# A helical minibinder against an MmcQ/YjbR family protein

The starting design was a 76-residue minibinder that lay with its third helix across strands and loops of an MmcQ/YjbR family DNA-binding protein from Thalassotalea euphylliae. All structures and effects on binding described here were computed, not measured.

Target: MISFAQQDKPMSDKTMDVSQTMTAKEYQQQGWKTGKVHYLNFEGGFYGIVTDQNEKLLPMNLPKAYRIEGTVLALKGEFMTDMLTTQQWGKLFKINDYKVLELGAESNTH

Starting binder: QEEEEEELSDEEFIKRIKKLLKWIIEVLKKIEKMIASGDSPERLQDYYFYLEYLIYQFNIWLERFRRAKKKKKKKQ

Co-folded model of the target and the binder:
Amino acid sequence: MISFAQQDKPMSDKTMDVSQTMTAKEYQQQGWKTGKVHYLNFEGGFYGIVTDQNEKLLPMNLPKAYRIEGTVLALKGEFMTDMLTTQQWGKLFKINDYKVLELGAESNTH
Amino acid sequence: QEEEEEELSDEEFIKRIKKLLKWIIEVLKKIEKMIASGDSPERLQDYYFYLEYLIYQFNIWLERFRRAKKKKKKKQ
């Protein structure tokens, strides 16, 4: 009789909880918006975020450290529909929470 | 890379900058009212973010104007 089948179970279940890397799809499944930061060089230049569902977010509070072309974010937030913008691009968006999934390739900040 | 700012008149630049200044002033008045009333502290933070956004846009438009003026002088 061999009991290793009953109780020599590897404790690897705990290691599954240690992985903190999530994909954009996994964040989307948790209700996050995911998208990419773009520098838009019309109307004098500004940063916007285009989500994977082609929503155009004009972030009012994107940290300067992440104003880098190509930065990929997972976001939670809300549109500020009662606040006016000067751009004819996107809708004003307040970021309530974010995760940086990928930092942009270059230090192309403005 | 379009030169849209070069095509705007000085009058149009000033008009847009004045509009941004007016919005900044209106947001400041709203913030003052909310501080005095003491209600809606979460909304106050929204307006702080919005003020920062408007000031950033104002500075961008000032720089656009300065660059457009400089380009007009350099073009022959």
């Amino acid at each position: 009789m061999i009991s290793f089948a009953q109780q020599d179970k590897p404790m690897s279940d705990k290691t599954m909880d240690v992985s903190q890397t999530m994909t954009a799809k996994e964040y989307q499944q948790q209700g996050w918006k995911t998208g990419k930061v773009h520098y838009l060089n019309f109307e004098g230049g500004f940063y916007g975020i285009v989500t994977d569902q082609n929503e155009k977010l004009l972030p009012m509070n994107l940290p300067k450290a992440y104003r880098i072309e190509g930065t990929v974010l997972a976001l939670k937030g809300e549109f500020m529909t009662d606040m006016l913008t000067t751009q004819q691009w996107g809708k004003l968006f307040k970021i309530n929470d974010y995760k940086v999934l990928e930092l942009g390739a270059e230090s192309n900040t403005h | 890379q379009e030169e849209e700012e070069e095509e705007l008149s000085d009058e149009e630049f000033i008009k847009r900058i004045k509009k941004l200044l007016k919005w900044i002033i209106e947001v400041l008045k709203k913030i003052e009212k909310m501080i005095a009333s003491g209600d809606s502290p979460e909304r106050l933070q929204d307006y702080y973010f919005y003020l920062e956004y408007l000031i950033y846009q104002f500075n961008i438009w000032l720089e656009r104007f300065r660059r457009a003026k400089k380009k007009k002088k350099k073009k022959q």

Binder F49, Y50 and Y53 formed an aromatic center against a largely nonpolar target surface, with salt bridges at one end and a glycine-rich target loop at the other. Each mutant was built on the best design so far, the current lead. Replacements always refer to the binder.

## The loop edge and the aromatic center

The first mutant, R64→K, changed a helix 3 arginine that rested on target G44. Once it was introduced, the design became a weaker binder in the prediction, with no reliable placement on the target. Lysine keeps the charge, so arginine's flat guanidinium group may have mattered.

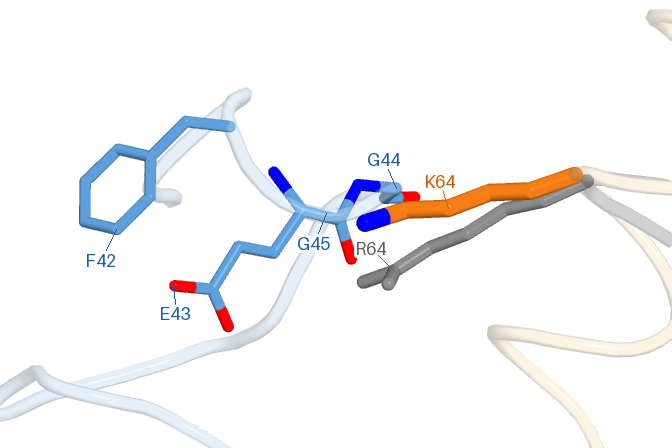
R64→K laid onto the earlier pose near target E43 and G44, with the old side chain gray, the new one orange and target residues blue. Dashes in these pictures mark polar contacts in a single prediction; the text counts only contacts that most of the models share.

Y50→G and Y53→W came together. Y50 had touched target M83, L84 and L92, Y53 had touched target L58, T85 and L92, and both had made hydrogen bonds to the target backbone. The prediction was a regression from the current lead, with an uncertain pose. Either helix-destabilizing glycine or bulky tryptophan could have been responsible.

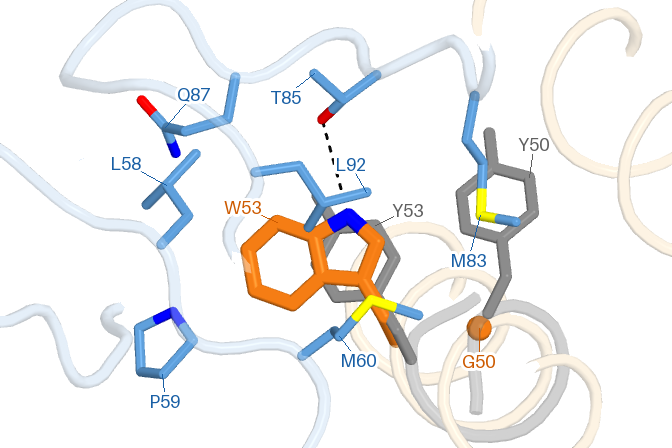
Y50→G and Y53→W near target L58, M83 and L92.

Y53→H altered only the second tyrosine, which had also hydrogen-bonded to target Q87. This variant was predicted to bind more weakly, and its position was unresolved. A smaller, more polar ring probably covered the target leucines poorly.

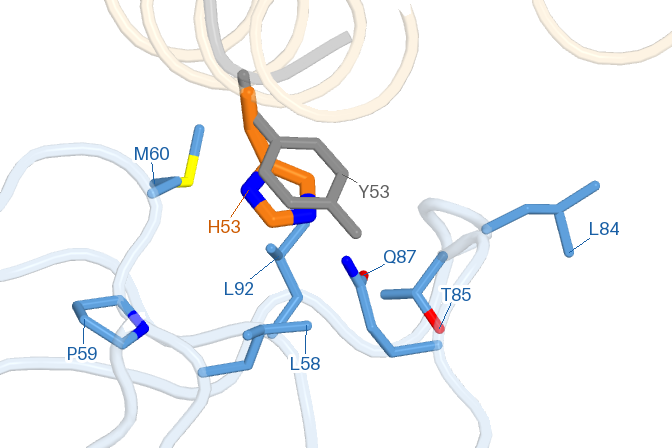
Y53→H laid onto the earlier pose near target L58, T85 and L92.

F49→A removed the ring lying against target M60, N61 and K94. Predicted binding weakened, and no dependable complex emerged. A methyl group presumably could not span that surface.

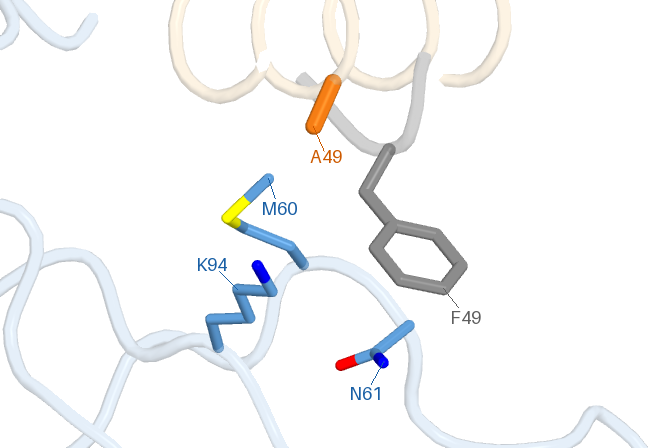
F49→A beside target M60, N61 and K94.

Y53→S kept a hydroxyl but dropped the ring that met target L58, T85 and L92. The modelled result was a step back, without a settled pose. Serine was probably too short to supply either the packing or tyrosine's hydrogen bonds.

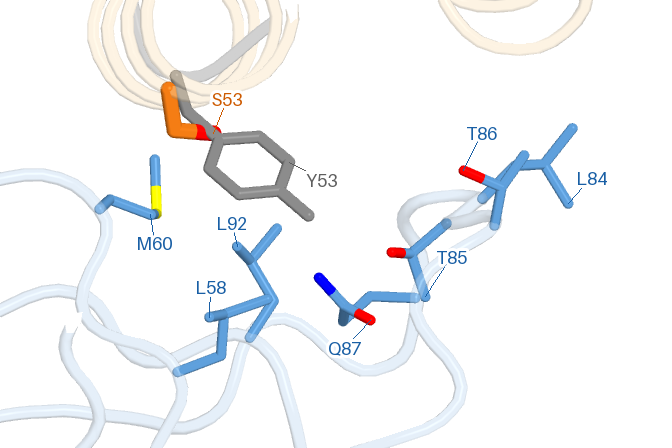
Y53→S near target L58, Q87 and L92.

F49→Y and Y50→L changed the neighboring rings on target M60 and M83, respectively. This mutant was expected to bind less well and could not be placed reliably. The added hydroxyl at 49 or the lost backbone hydrogen bond at 50 might explain it.

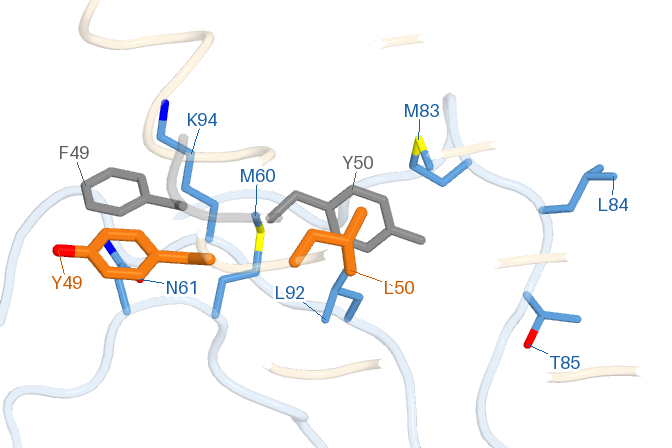
F49→Y and Y50→L near target M60, M83 and L84.

## The charged end and its neighbors

D46→L replaced an aspartate that formed a salt bridge with target K94 but sat near the like-charged target E78. With leucine there, computed binding weakened and the docking became uncertain. The bridge was apparently worth more than relief from the repulsion.

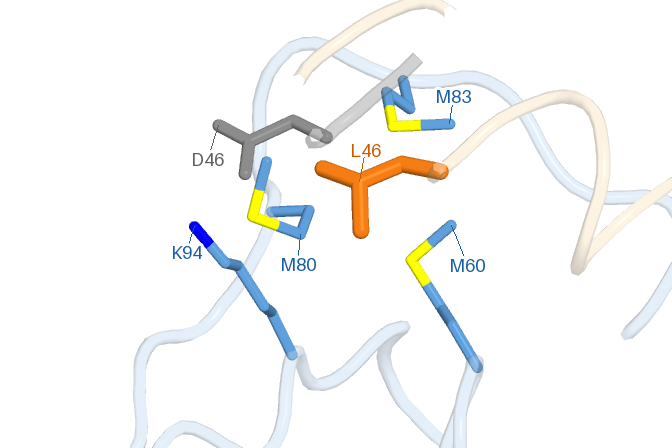
D46→L near target M80 and K94.

R43→L removed a salt bridge to target D82, while Y50→R changed the ring on target M83, L84 and L92. The prediction fell below the current lead, with no convincing arrangement of the chains. Losing an ion pair and putting charge against nonpolar residues were both plausible costs.

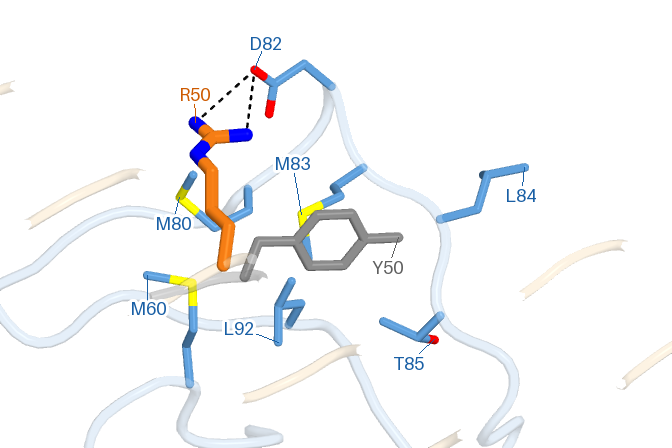
Y50→R near target M83, L84 and L92.

E5→L changed a helix 1 residue that grazed target E43 and G44, and Y50→H again altered the ring beside target M83. Predicted binding was about the same as the current lead's, so neither was kept. L5 brushed target N41 and F42. H50 lost target L92 but retained M83, L84 and the hydrogen bond to the L84 backbone, suggesting that a smaller polar ring could do much of tyrosine's job.

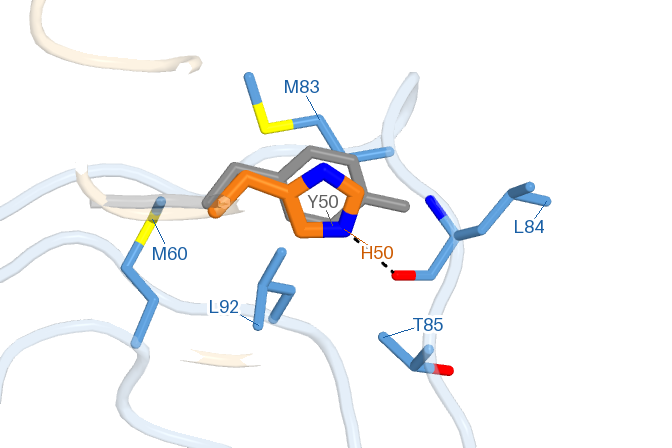
Y50→H near target M83, L84 and L92.

## Along the face of helix 3

Q57→T shortened a side chain that hydrogen-bonded to target Q87. Once it was introduced, the design became a tighter binder in the prediction and took over as the current lead. T57 only skimmed target G45 and F46, but the pose shifted. Binder D46 reached target M60, Y50 traded packing on target L84 for packing and a hydrogen bond with T85, and Y53 lost its bond to target Q87. The gain may have come from this reseating.

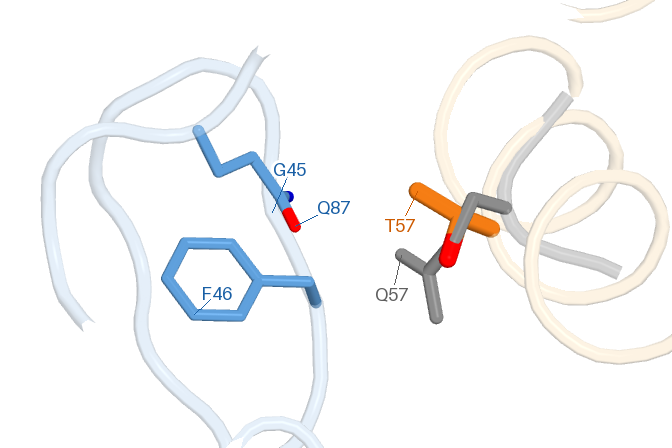
Q57→T near target G45, F46 and Q87, with the old binder laid onto the new pose.

F49→I changed the ring now on target M60 and N61, and L62→I changed a helix 3 residue with no lasting target contact. The pair was a predicted regression. I49 held only target M60, while binder Y50 lost target T85 and E52 lost a salt bridge to target R67. Isoleucine's shorter reach was a likely cause, though I62, still away from the target, could have affected the helix.

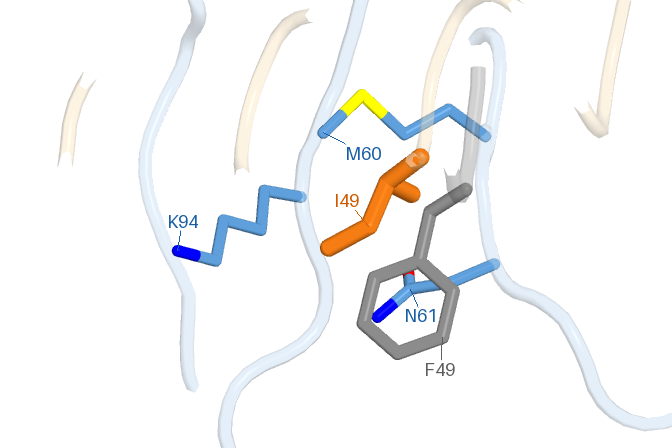
F49→I beside target M60, N61 and K94.

E42→K reversed a charge that had no steady partner. Y53→F took the hydroxyl from a ring that now lay on target P59 and M60 and hydrogen-bonded to the backbone of target Y47. This variant was predicted to bind more strongly, and both replacements were carried forward. In a shifted pose, K42 paired with target E78 despite the nearby target K94, and F53 nestled among target L58, M60, T85, Q87 and L92. Binder Q45 also gained a hydrogen bond to target K94. Charge pairing, nonpolar burial or both could have helped.

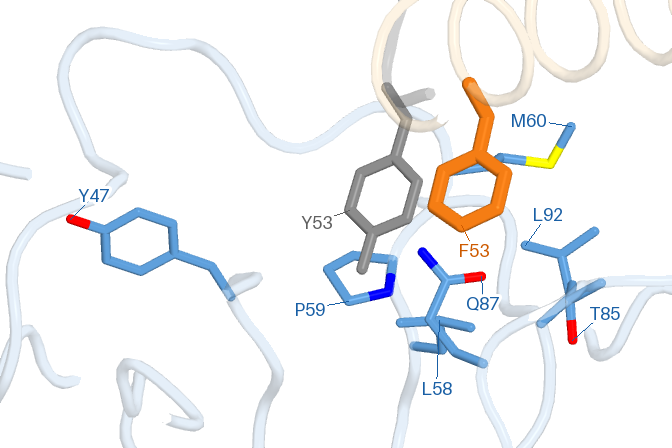
Y53→F among target L58, M60, Q87 and L92.

Q45→Y altered that new partner of target K94, and Y47→M replaced a ring resting on target M83. Modelled binding became neither tighter nor weaker, and the current lead stayed. Y45 found no steady partner, M47 scarcely met target M83, and binder R43 lost its bridge to target D82. Those contacts may have been dispensable, or offset by new packing of T57 on target T86.

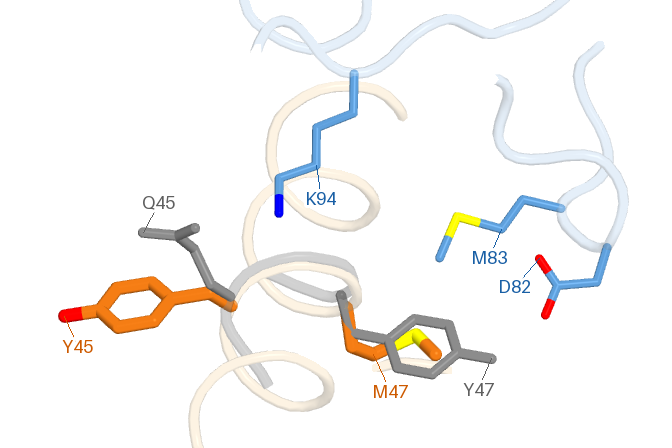
Q45→Y and Y47→M near target D82, M83 and K94.

E3→M changed a helix 1 residue without regular target contact, while Y47→F trimmed the ring on target M83. The prediction was a large regression, with no trustworthy pose. The contacts did not explain this, especially as methionine at 47 had been tolerated in another pairing.

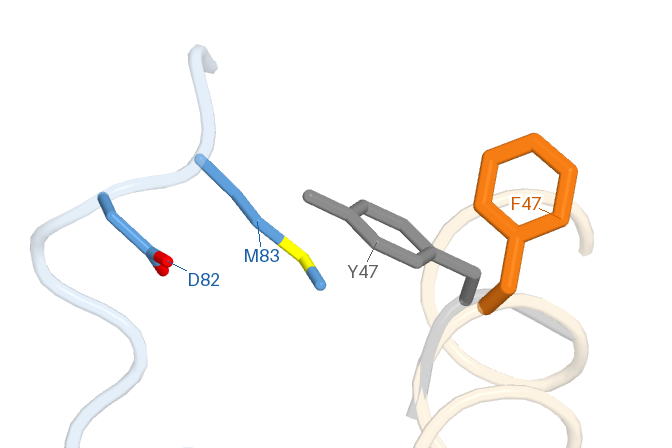
Y47→F beside target D82 and M83.

Y56→E replaced a tyrosine that hydrogen-bonded to the backbone of target Y47. This mutant was a weaker predicted binder than the current lead. E56 formed a salt bridge with target R67, but binder Y50, T57 and R64 lost contacts with target M60, Q87 and E43, respectively. The ion pair apparently could not substitute for the way tyrosine seated the helix.

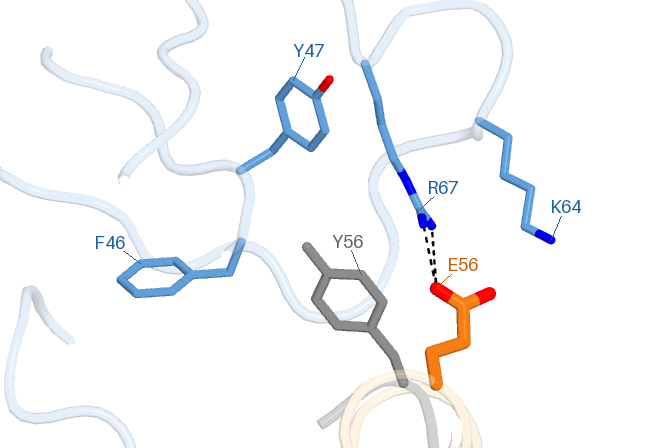
Y56→E near target F46, Y47 and R67.

## The flanking loops and the central rings

I60→T changed a residue lying on target G44 and F46, and R67→A changed one that just brushed target G44. Together they made the design a much weaker binder in the prediction. T60 barely reached the loop, A67 had no steady contact, and binder Q45, F53 and R64 each lost contacts, although W61 gained target G44. A polar, β-branched threonine may have suited this helical site poorly, but its effect was not isolated.

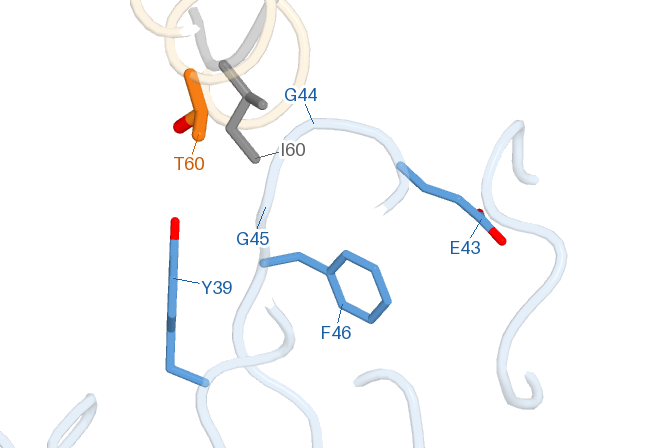
I60→T beside target G44, G45 and F46.

E5→L, at a position now without steady contact, was paired with F53→V, at the ring among target L58, M60 and L92. The computed outcome was a steep decline, and the binder had no well-defined placement. Since E5→L had appeared in a neutral mutant, valine's failure to fill the ring's space was the likelier cause.

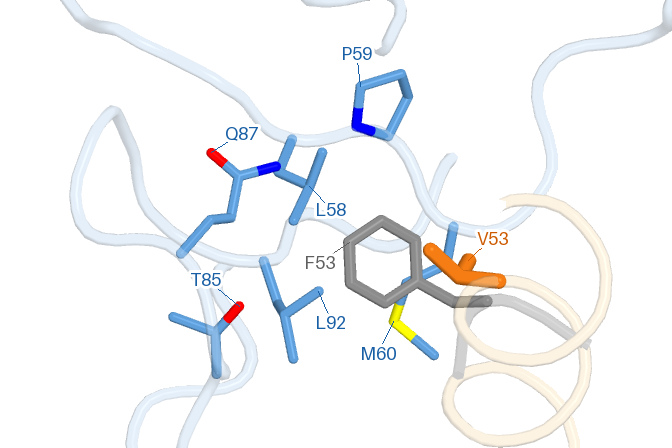
F53→V among target L58, M60 and L92.

E2→D shortened a loop residue that grazed target N41, and F49→L changed the ring on target M60, N61 and K94. This variant was predicted to bind far more weakly. L49 lost target N61, and the pose moved, pulling binder F53 off target T85 and Q87 while adding contacts around target G44. D2 had no steady partner. As with isoleucine, an aliphatic side chain seemed a poor substitute for the flat ring.

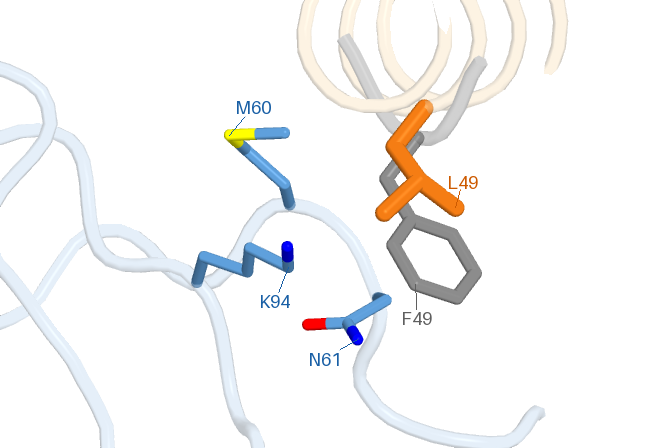
F49→L beside target M60, N61 and K94.

W23→M changed the helix 2 residue on target L84, T85 and T86, while I60→A cut back the one on target G44 and F46. With both introduced, predicted binding tightened, and this mutant became the current lead. M23 kept target L84 and T86, A60 lightly touched target G44 and G45, and binder W61 settled on target G44. Smaller side chains may have eased the fit, though neither was tried alone.

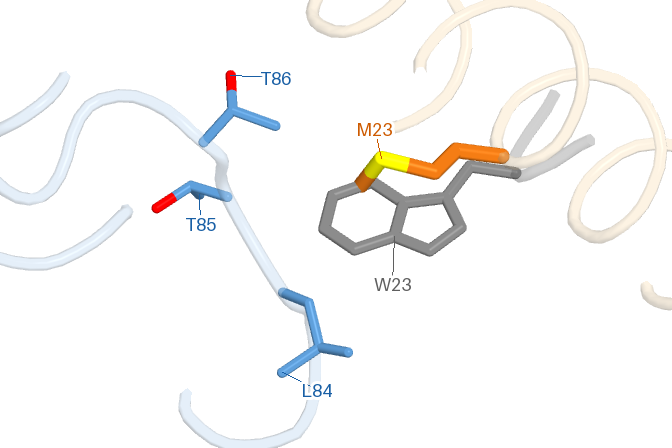
W23→M beside target L84, T85 and T86.

## What this target wants from a binder

The best design carried W23→M, E42→K, Y53→F, Q57→T and I60→A. It was predicted to bind far better than the start, with a confidently modelled interface.

Final binder: QEEEEEELSDEEFIKRIKKLLKMIIEVLKKIEKMIASGDSPKRLQDYYFYLEFLIYTFNAWLERFRRAKKKKKKKQ

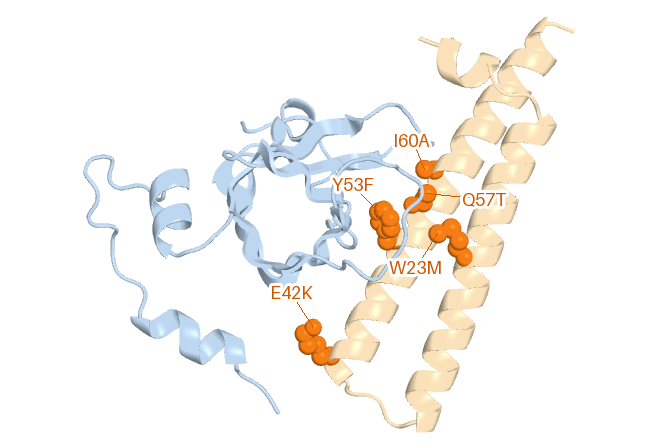
The whole final complex, with the target pale blue, the binder pale orange and side chains that differ from the start as orange spheres.

The predictions favor an aromatic center on helix 3. That means phenylalanine at 49 over target M60, N61 and K94, and a six-membered ring at 53 against target L58 and L92, with phenylalanine in the best design. Position 50 appears to need a ring that can hydrogen-bond to the backbone of target L84, either tyrosine or histidine. Tyrosine at 56 covers target F46 and R67 and bonds to the backbone of target Y47.

At the charged end, the predictions favor aspartate at 46 for target K94, accompanied in the best design by binder K42 and R43 for target E78 and D82. Toward the glycine-rich loop they favor threonine at 57, which finally hydrogen-bonded to target Q87, and arginine at 64. Alanine at 60 and methionine at 23 are supported only as a pair.

The predictions argue against small or aliphatic residues at 49 and 53, histidine at 53, leucine at 46, glutamate at 56 and lysine at 64. Where replacements came in pairs, the individual blame remains an inference.